Minibinder variants against a Pseudomonas DUF6957 protein

The target was a DUF6957 domain-containing protein from Pseudomonas.

Target sequence: MHLLHIAEAIALDGQPLPGASEAEGELIKTRVAETGKAYCAAVAWVIVDVLDVDAEPLAALGSLPIVLFSHSVLLHSTGDYENNERIKTGYATSYEGRGIFETSDTIFVLVGQGFRKSVSIKLLNQVPSRSWAP

Starting binder sequence: STKAKVIIALAIGMGINSRYEKDADTLTLSALDNASTPAQLKAELDKAFNSLISIARKAGDKERVENIKKFKNDKEEIDEIAKYYIANQ

Computed backbone of the complex, before any changes:
Amino acid sequence: MHLLHIAEAIALDGQPLPGASEAEGELIKTRVAETGKAYCAAVAWVIVDVLDVDAEPLAALGSLPIVLFSHSVLLHSTGDYENNERIKTGYATSYEGRGIFETSDTIFVLVGQGFRKSVSIKLLNQVPSRSWAP
Amino acid sequence: STKAKVIIALAIGMGINSRYEKDADTLTLSALDNASTPAQLKAELDKAFNSLISIARKAGDKERVENIKKFKNDKEEIDEIAKYYIANQ
Repeated sequence: MHLLHIAEAIALDGQPLPGASEAEGELIKTRVAETGKAYCAAVAWVIVDVLDVDAEPLAALGSLPIVLFSHSVLLHSTGDYENNERIKTGYATSYEGRGIFETSDTIFVLVGQGFRKSVSIKLLNQVPSRSWAP
Repeated sequence: STKAKVIIALAIGMGINSRYEKDADTLTLSALDNASTPAQLKAELDKAFNSLISIARKAGDKERVENIKKFKNDKEEIDEIAKYYIANQ
């Protein structure tokens, strides 16, 4: 395992992107009501375009080849994540390049500046999906 | 930053979960701050690994103990990380 490559994959670098606007933050209530999903904030975040993955099987499942990495998630509405936990999400079901990132079970509001970059599926799969207390 | 990347790499190598994250960050940061050569850093990291093993052992967390011991013995990975940190700081 080449741990430095894994750490580079999740590092806070790449194309800088702004986080959610105030208006986007207010829309989260509507989106939660429409979907019934959990919600939380993602701070110190990286949008990852996943390379070398076949996008057609993902699209058939309603997913995009895009994941979110956050070095600090906050205020998960049902407590699935602890505050300040580092996570890698599953594939997005909705992401339009703005401050709201949505998976099959959670809507993330992206807080503050983050980044966007590409990572190969091989390398991404070596990143743990989360830090857990057992 | 280079320091942040190395702390993350060490945590992944040890299999640290949220329970030990604060202790791991604190101990590995101290090791990074107290070393000026790759050899010094490897020695400081060895102390950090032993402290984390002790913490996990007292908690009865055999899986964590085994994960940290396994990583502690990965001389090539630790040497690579130590050289990277010193060369970039």

All structures and binding outcomes here were predicted from modeled complexes rather than measured.

Trial 1. Introduced into helix 5 of the binder, Tyr84Phe gave a predicted affinity that was essentially conserved. Both rings rested against target Leu4, which suggested that the tyrosine hydroxyl added little. Binder Ile81 lost its contact with target Leu3 at no evident cost. The starting design remained the parent, meaning the best design so far and the basis for the next trial.

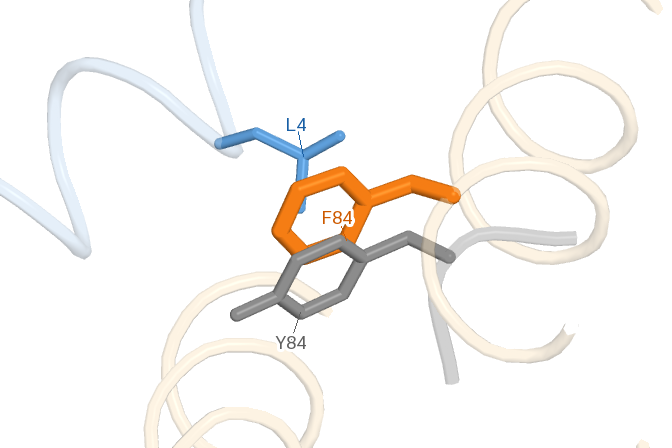
Tyr84Phe beside target Leu4, with the old side chain in gray, the new one in orange and the target in blue. Only one of the repeated predictions is pictured each time, with dashes for its possible hydrogen bonds; the description keeps to bonds found in a majority of the models.

Trial 2. Per the modeling, Ile12Lys in helix 1 appeared to compromise binding severely. The isoleucine had nestled against target Leu3 and Pro128, whereas the lysine variant could not be placed reliably on the target. The likely reason was the cost of burying a charge against nonpolar side chains. Ile12 was retained.

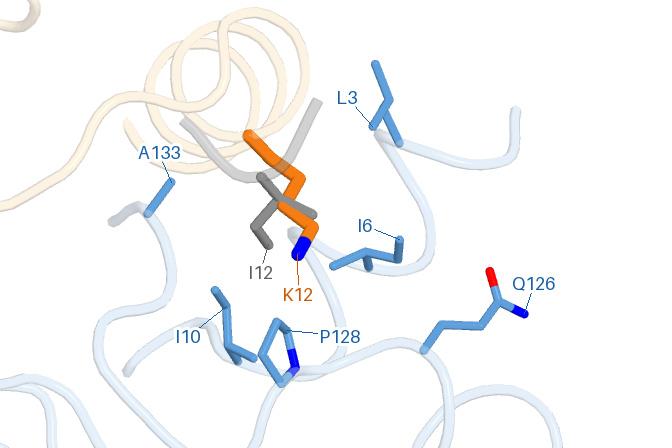
Ile12Lys with target residues including Leu3, Ile6, Ile10 and Pro128.

Trial 3. When Tyr84Trp was introduced, the computed verdict for binding was no real change. The larger ring still lay on target Leu4. Elsewhere, binder Ile8 gained a contact with target His71, and binder Ile81 lost one with target Leu3. The extra aromatic surface seemed to offer no net benefit, and Tyr84 stayed.

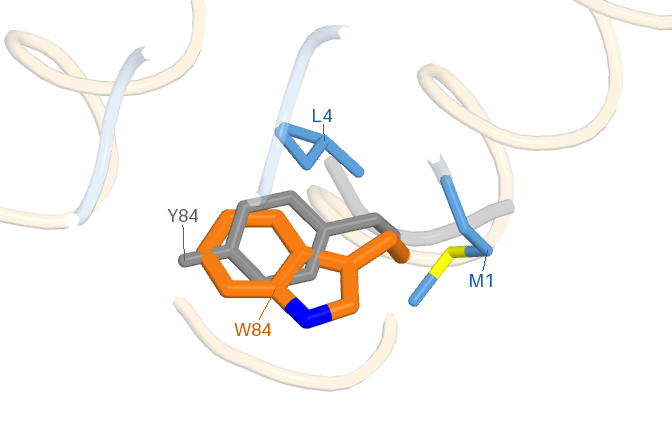
Tyr84Trp beside target Met1 and Leu4.

Trial 4. Ile68Val in helix 4 was predicted to be a wash. Neither side chain made lasting contact with the target, so trimming a carbon here presumably mattered little to the interface. Binder Ile81 again slipped off target Leu3, and the parent was unchanged.

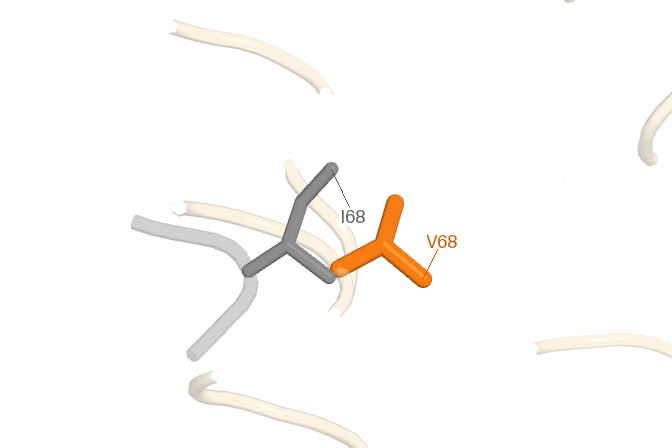
Ile68Val, with no target residue near enough to be drawn.

Trial 5. The Glu21Arg variant looked like a better binder than the parent in the predictions. In helix 2, the glutamate had formed a salt bridge with target Arg86. The arginine still lay against Arg86, now bringing like charges together, but it made hydrogen bonds to the backbone of target His71 and Asn84. Binder Asp25 also lost its salt bridge with Arg86. The backbone bonds, well suited to arginine's long reach and multiple donors, apparently outweighed these costs. This variant became the parent.

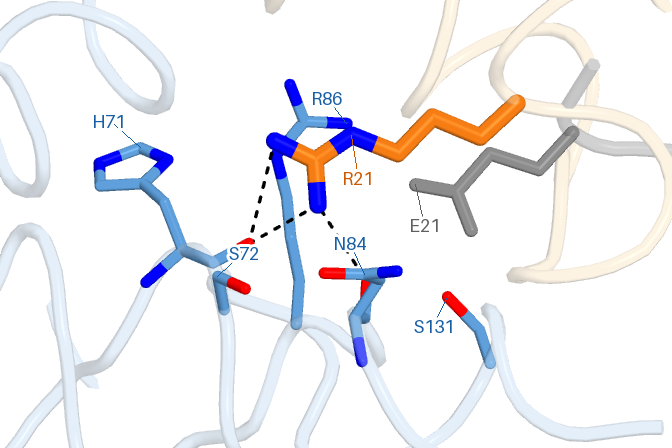
Glu21Arg with target residues including His71, Asn84 and Arg86.

Trial 6. Predicted binding strength for the Ser18Pro variant was higher than for the parent. The serine, in helix 2, had shared a backbone-to-backbone hydrogen bond with target Trp132. Proline, which has no amide hydrogen, gave up that bond and settled against target loop residues Asn83, Asn84 and Glu85, while binder Ala9 lost touch with target Leu4. The new packing, perhaps helped by a stiffer backbone, may have explained the gain. Pro18 was carried forward.

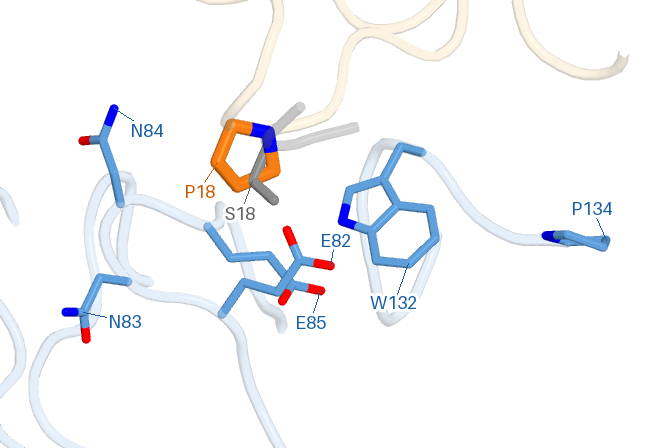
Ser18Pro with target residues including Asn83, Asn84, Glu85 and Trp132.

Trial 7. Introduced into helix 1, Lys5Leu left the modeled affinity about the same. The lysine had lain along target Glu8 and Ala11. Leucine met Ala7 and Glu8 instead, and binder Ala9 regained target Leu4. One aliphatic chain seemed able to stand in for another along this target helix, and the parent kept Lys5.

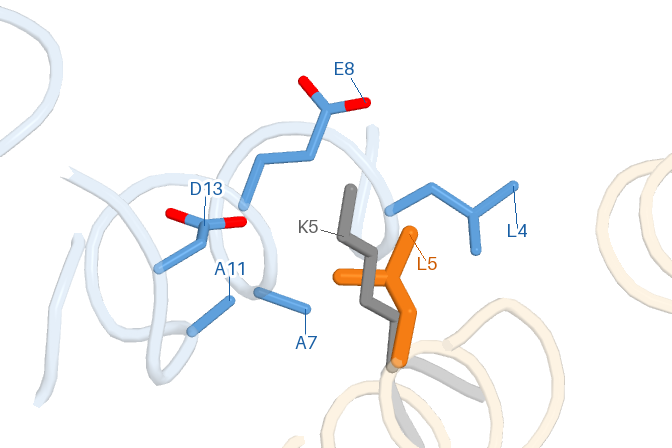
Lys5Leu with target Leu4, Ala7, Glu8, Ala11 and Asp13.

Trial 8. Per the predictions, Lys5Phe appeared to weaken binding greatly. Phenylalanine kept the contact with target Ala11 but not with Glu8, and binder Pro18 parted from target Asn83. Since leucine had been tolerated, the missing charge alone was an unlikely cause. More plausibly, the broad, rigid ring fitted poorly here. The replacement was dropped.

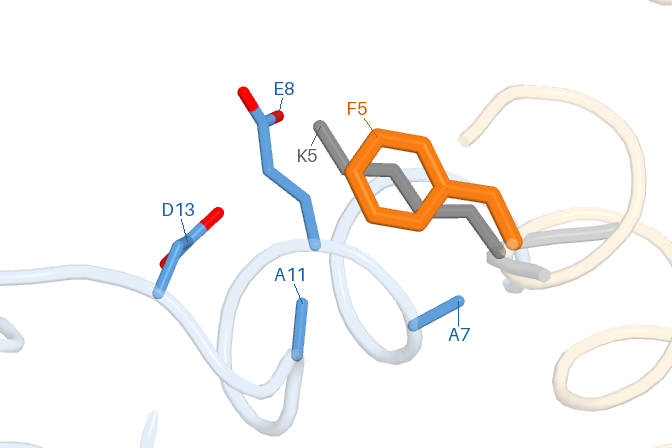
Lys5Phe with target Ala7, Glu8, Ala11 and Asp13.

Trial 9. With Gly15Met introduced, the computed verdict was a large impairment of binding. This loop glycine had only grazed target Ser131 and Trp132. Methionine reached target Leu3, and the binder shifted on the target. Binder Ile8 lost target Ala7, Ile10 and His71, while binder Ile7 moved onto Ala7 and Glu8, and binder Leu10 onto Ala7. The original arrangement probably depended on glycine's small size or backbone freedom, and Gly15 stayed.

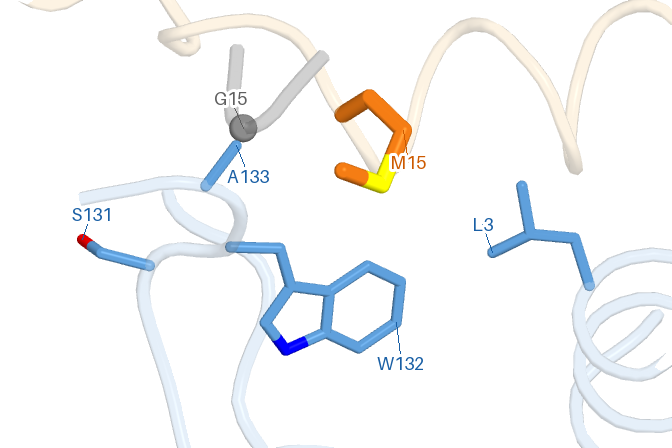
Gly15Met with target Leu3, Ser131, Trp132 and Ala133.

Trial 10. Glu77Arg in helix 5 brought a steep predicted loss of binding. The glutamate had both touched target Leu3 and made a hydrogen bond to its backbone. Arginine kept only the packing, and binder Pro18 lost target Asn83. An acid likely suited this spot because exposed amide groups at the start of a helix favor a negatively charged acceptor. Glu77 was retained.

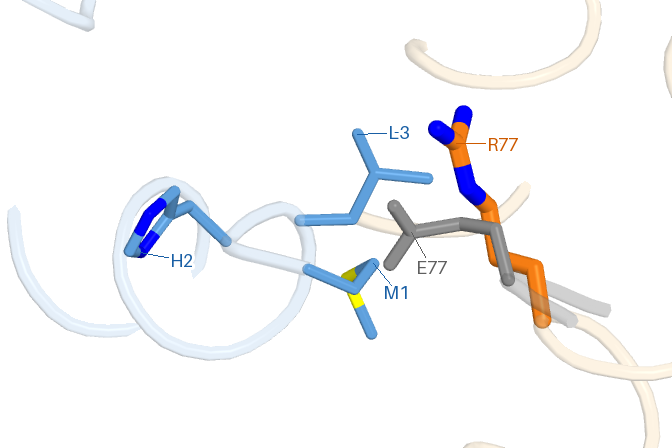
Glu77Arg beside target Met1, His2 and Leu3.

Trial 11. As modeled, the Asn17Lys variant looked like a better binder than the parent. Both side chains at this loop position leaned on target Trp132. Binder Pro18 traded target Asn83 for Glu82, and binder Glu77 picked up target Met1. Lysine's long chain and positive charge can pair well with an aromatic ring, although the contacts did not establish that as the cause. This variant became the parent.

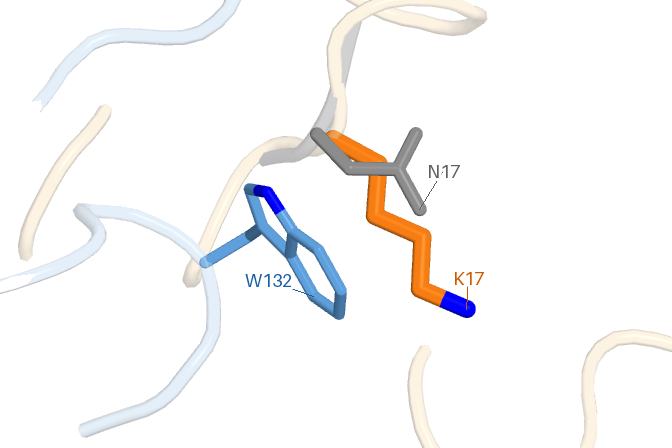
Asn17Lys beside target Trp132.

Trial 12. Computed binding strength for the Glu80Arg variant seemed level with the parent. In helix 5, the glutamate had made a hydrogen bond to the backbone of target Met1 and rested against Met1 and Leu4. Arginine merely brushed Met1, His2 and Leu4, and binder Glu77 also lost Met1. Those interactions were apparently dispensable, but the replacement offered no gain and was not kept.

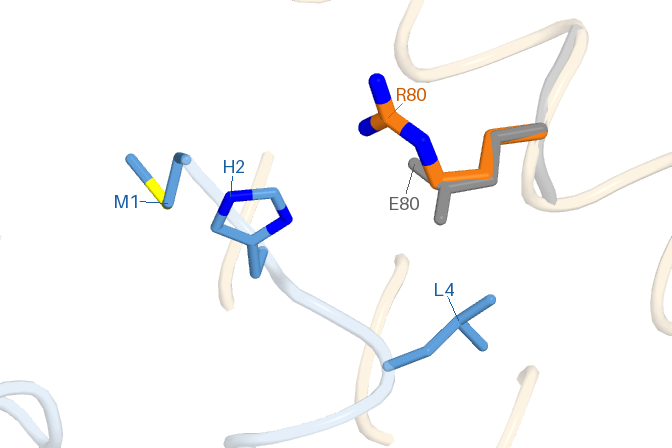
Glu80Arg beside target Met1, His2 and Leu4.

Trial 13. Introduced into the binder, Arg21Leu gave a predicted affinity that was badly compromised. Leucine could not replace the hydrogen bonds to target His71 and Asn84, and it only skimmed Asn84 and Arg86. Binder Arg64 also lost its bond to the backbone of target Trp132, and binder Glu77 left target Met1. Together with trial 5, this pointed to arginine's own bonds as the benefit, beyond simple removal of the acid. Arg21 stayed.

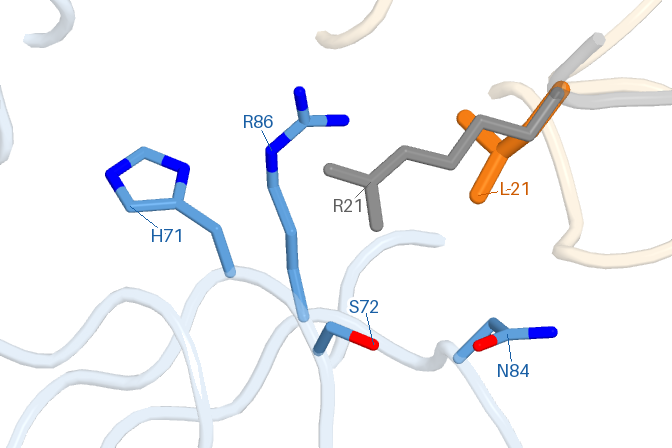
Arg21Leu with target His71, Ser72, Asn84 and Arg86.

Trial 14. Per the modeling, Glu80Leu appeared to be neutral. Leucine gave up the hydrogen bond to target Met1 and made only glancing contact with Met1 and Leu4. With acidic, basic and nonpolar side chains faring alike, position 80 seemed to contribute little. The parent was unchanged.

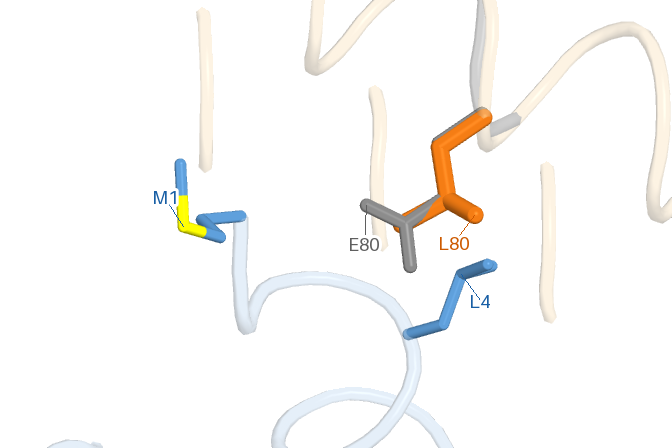
Glu80Leu beside target Met1 and Leu4.

Trial 15. When Glu77Met was introduced, the predicted verdict for binding was impairment. Methionine held on to target Leu3 but not Met1, and binder Ile81 came away from target Leu4. A setback for a neutral residue, after a larger one for arginine, fitted a preference for negative charge here, even though this parent lacked the earlier hydrogen bond to Leu3. Glu77 was kept.

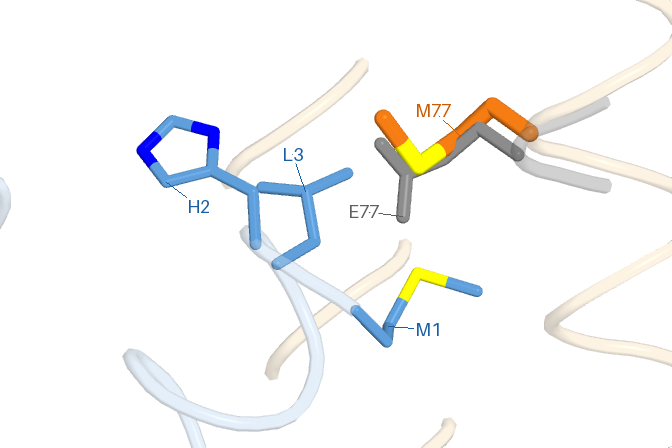
Glu77Met beside target Met1, His2 and Leu3.

Trial 16. Ile12Leu came out of the modeling as a probable wash. Leucine stayed on target Pro128 and exchanged Leu3 for Ile6 and Ser131. Binder Ala9 regained target Leu4, while binder Glu77 lost target Met1. In light of the lysine result, nonpolar character seemed to matter more here than exact branching. The parent kept Ile12.

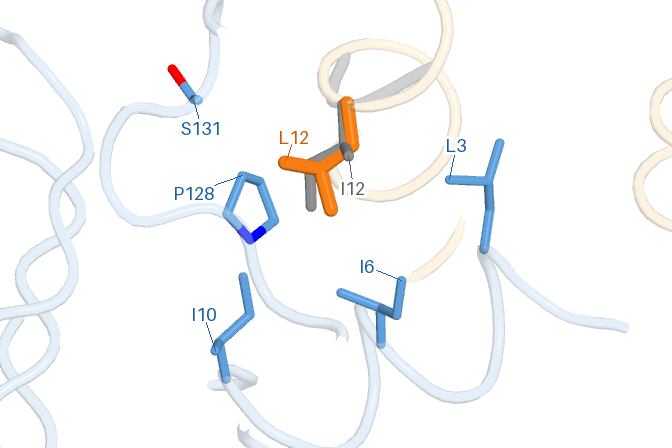
Ile12Leu with target Leu3, Ile6, Ile10, Pro128 and Ser131.

Trial 17. In the predictions, the Ala11Gln variant looked like neither a better nor a worse binder than the parent. The alanine in helix 1 had scarcely reached target Arg86, whereas glutamine formed a hydrogen bond with it. That bond may only have repaid the cost of ordering a flexible side chain and displacing water. The replacement was not carried forward.

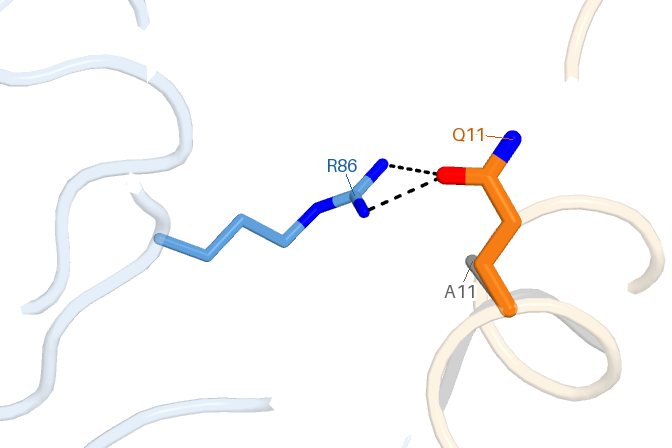
Ala11Gln beside target Arg86.

The best design overall came from trial 11 and combined Glu21Arg, Ser18Pro and Asn17Lys. It was predicted to bind far better than the starting design, and its interface was modeled with confidence.

Final binder sequence: STKAKVIIALAIGMGIKPRYRKDADTLTLSALDNASTPAQLKAELDKAFNSLISIARKAGDKERVENIKKFKNDKEEIDEIAKYYIANQ

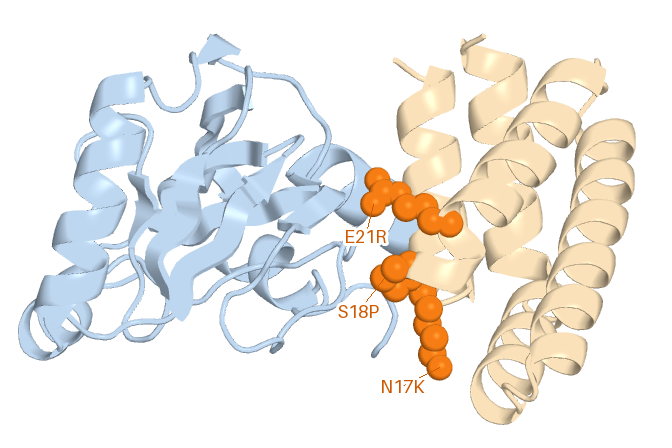
The whole final complex, with the target in pale blue, the binder in pale orange and the side chains from Asn17Lys, Ser18Pro and Glu21Arg as orange spheres.

The predictions favored a binder that covered target Leu3, Leu4, Ala7 and Ile10 with a largely nonpolar face, supplied here by Ile8, Ala9, Ile12, Phe71, Ile81 and Tyr84. Isoleucine or leucine served at position 12, and any aromatic residue tried served at 84. Around that face, they favored arginine at 21 for hydrogen bonds to target His71 and Asn84, proline at 18 against the target loop from Glu82 to Glu85, lysine at 17 on target Trp132, and glutamate at 77 beside the target's N-terminus. Position 15 was best left as glycine, position 5 accepted lysine or leucine, and the replacements tried at 11, 68 and 80 made little difference.

The predictions argued against lysine at 12, an aromatic ring at 5, a bulky side chain at 15, leucine at 21 and loss of the acid at 77. They did not reward every added contact or opposite-charge pairing, and at position 21 they preferred bonds to the target's backbone over a salt bridge.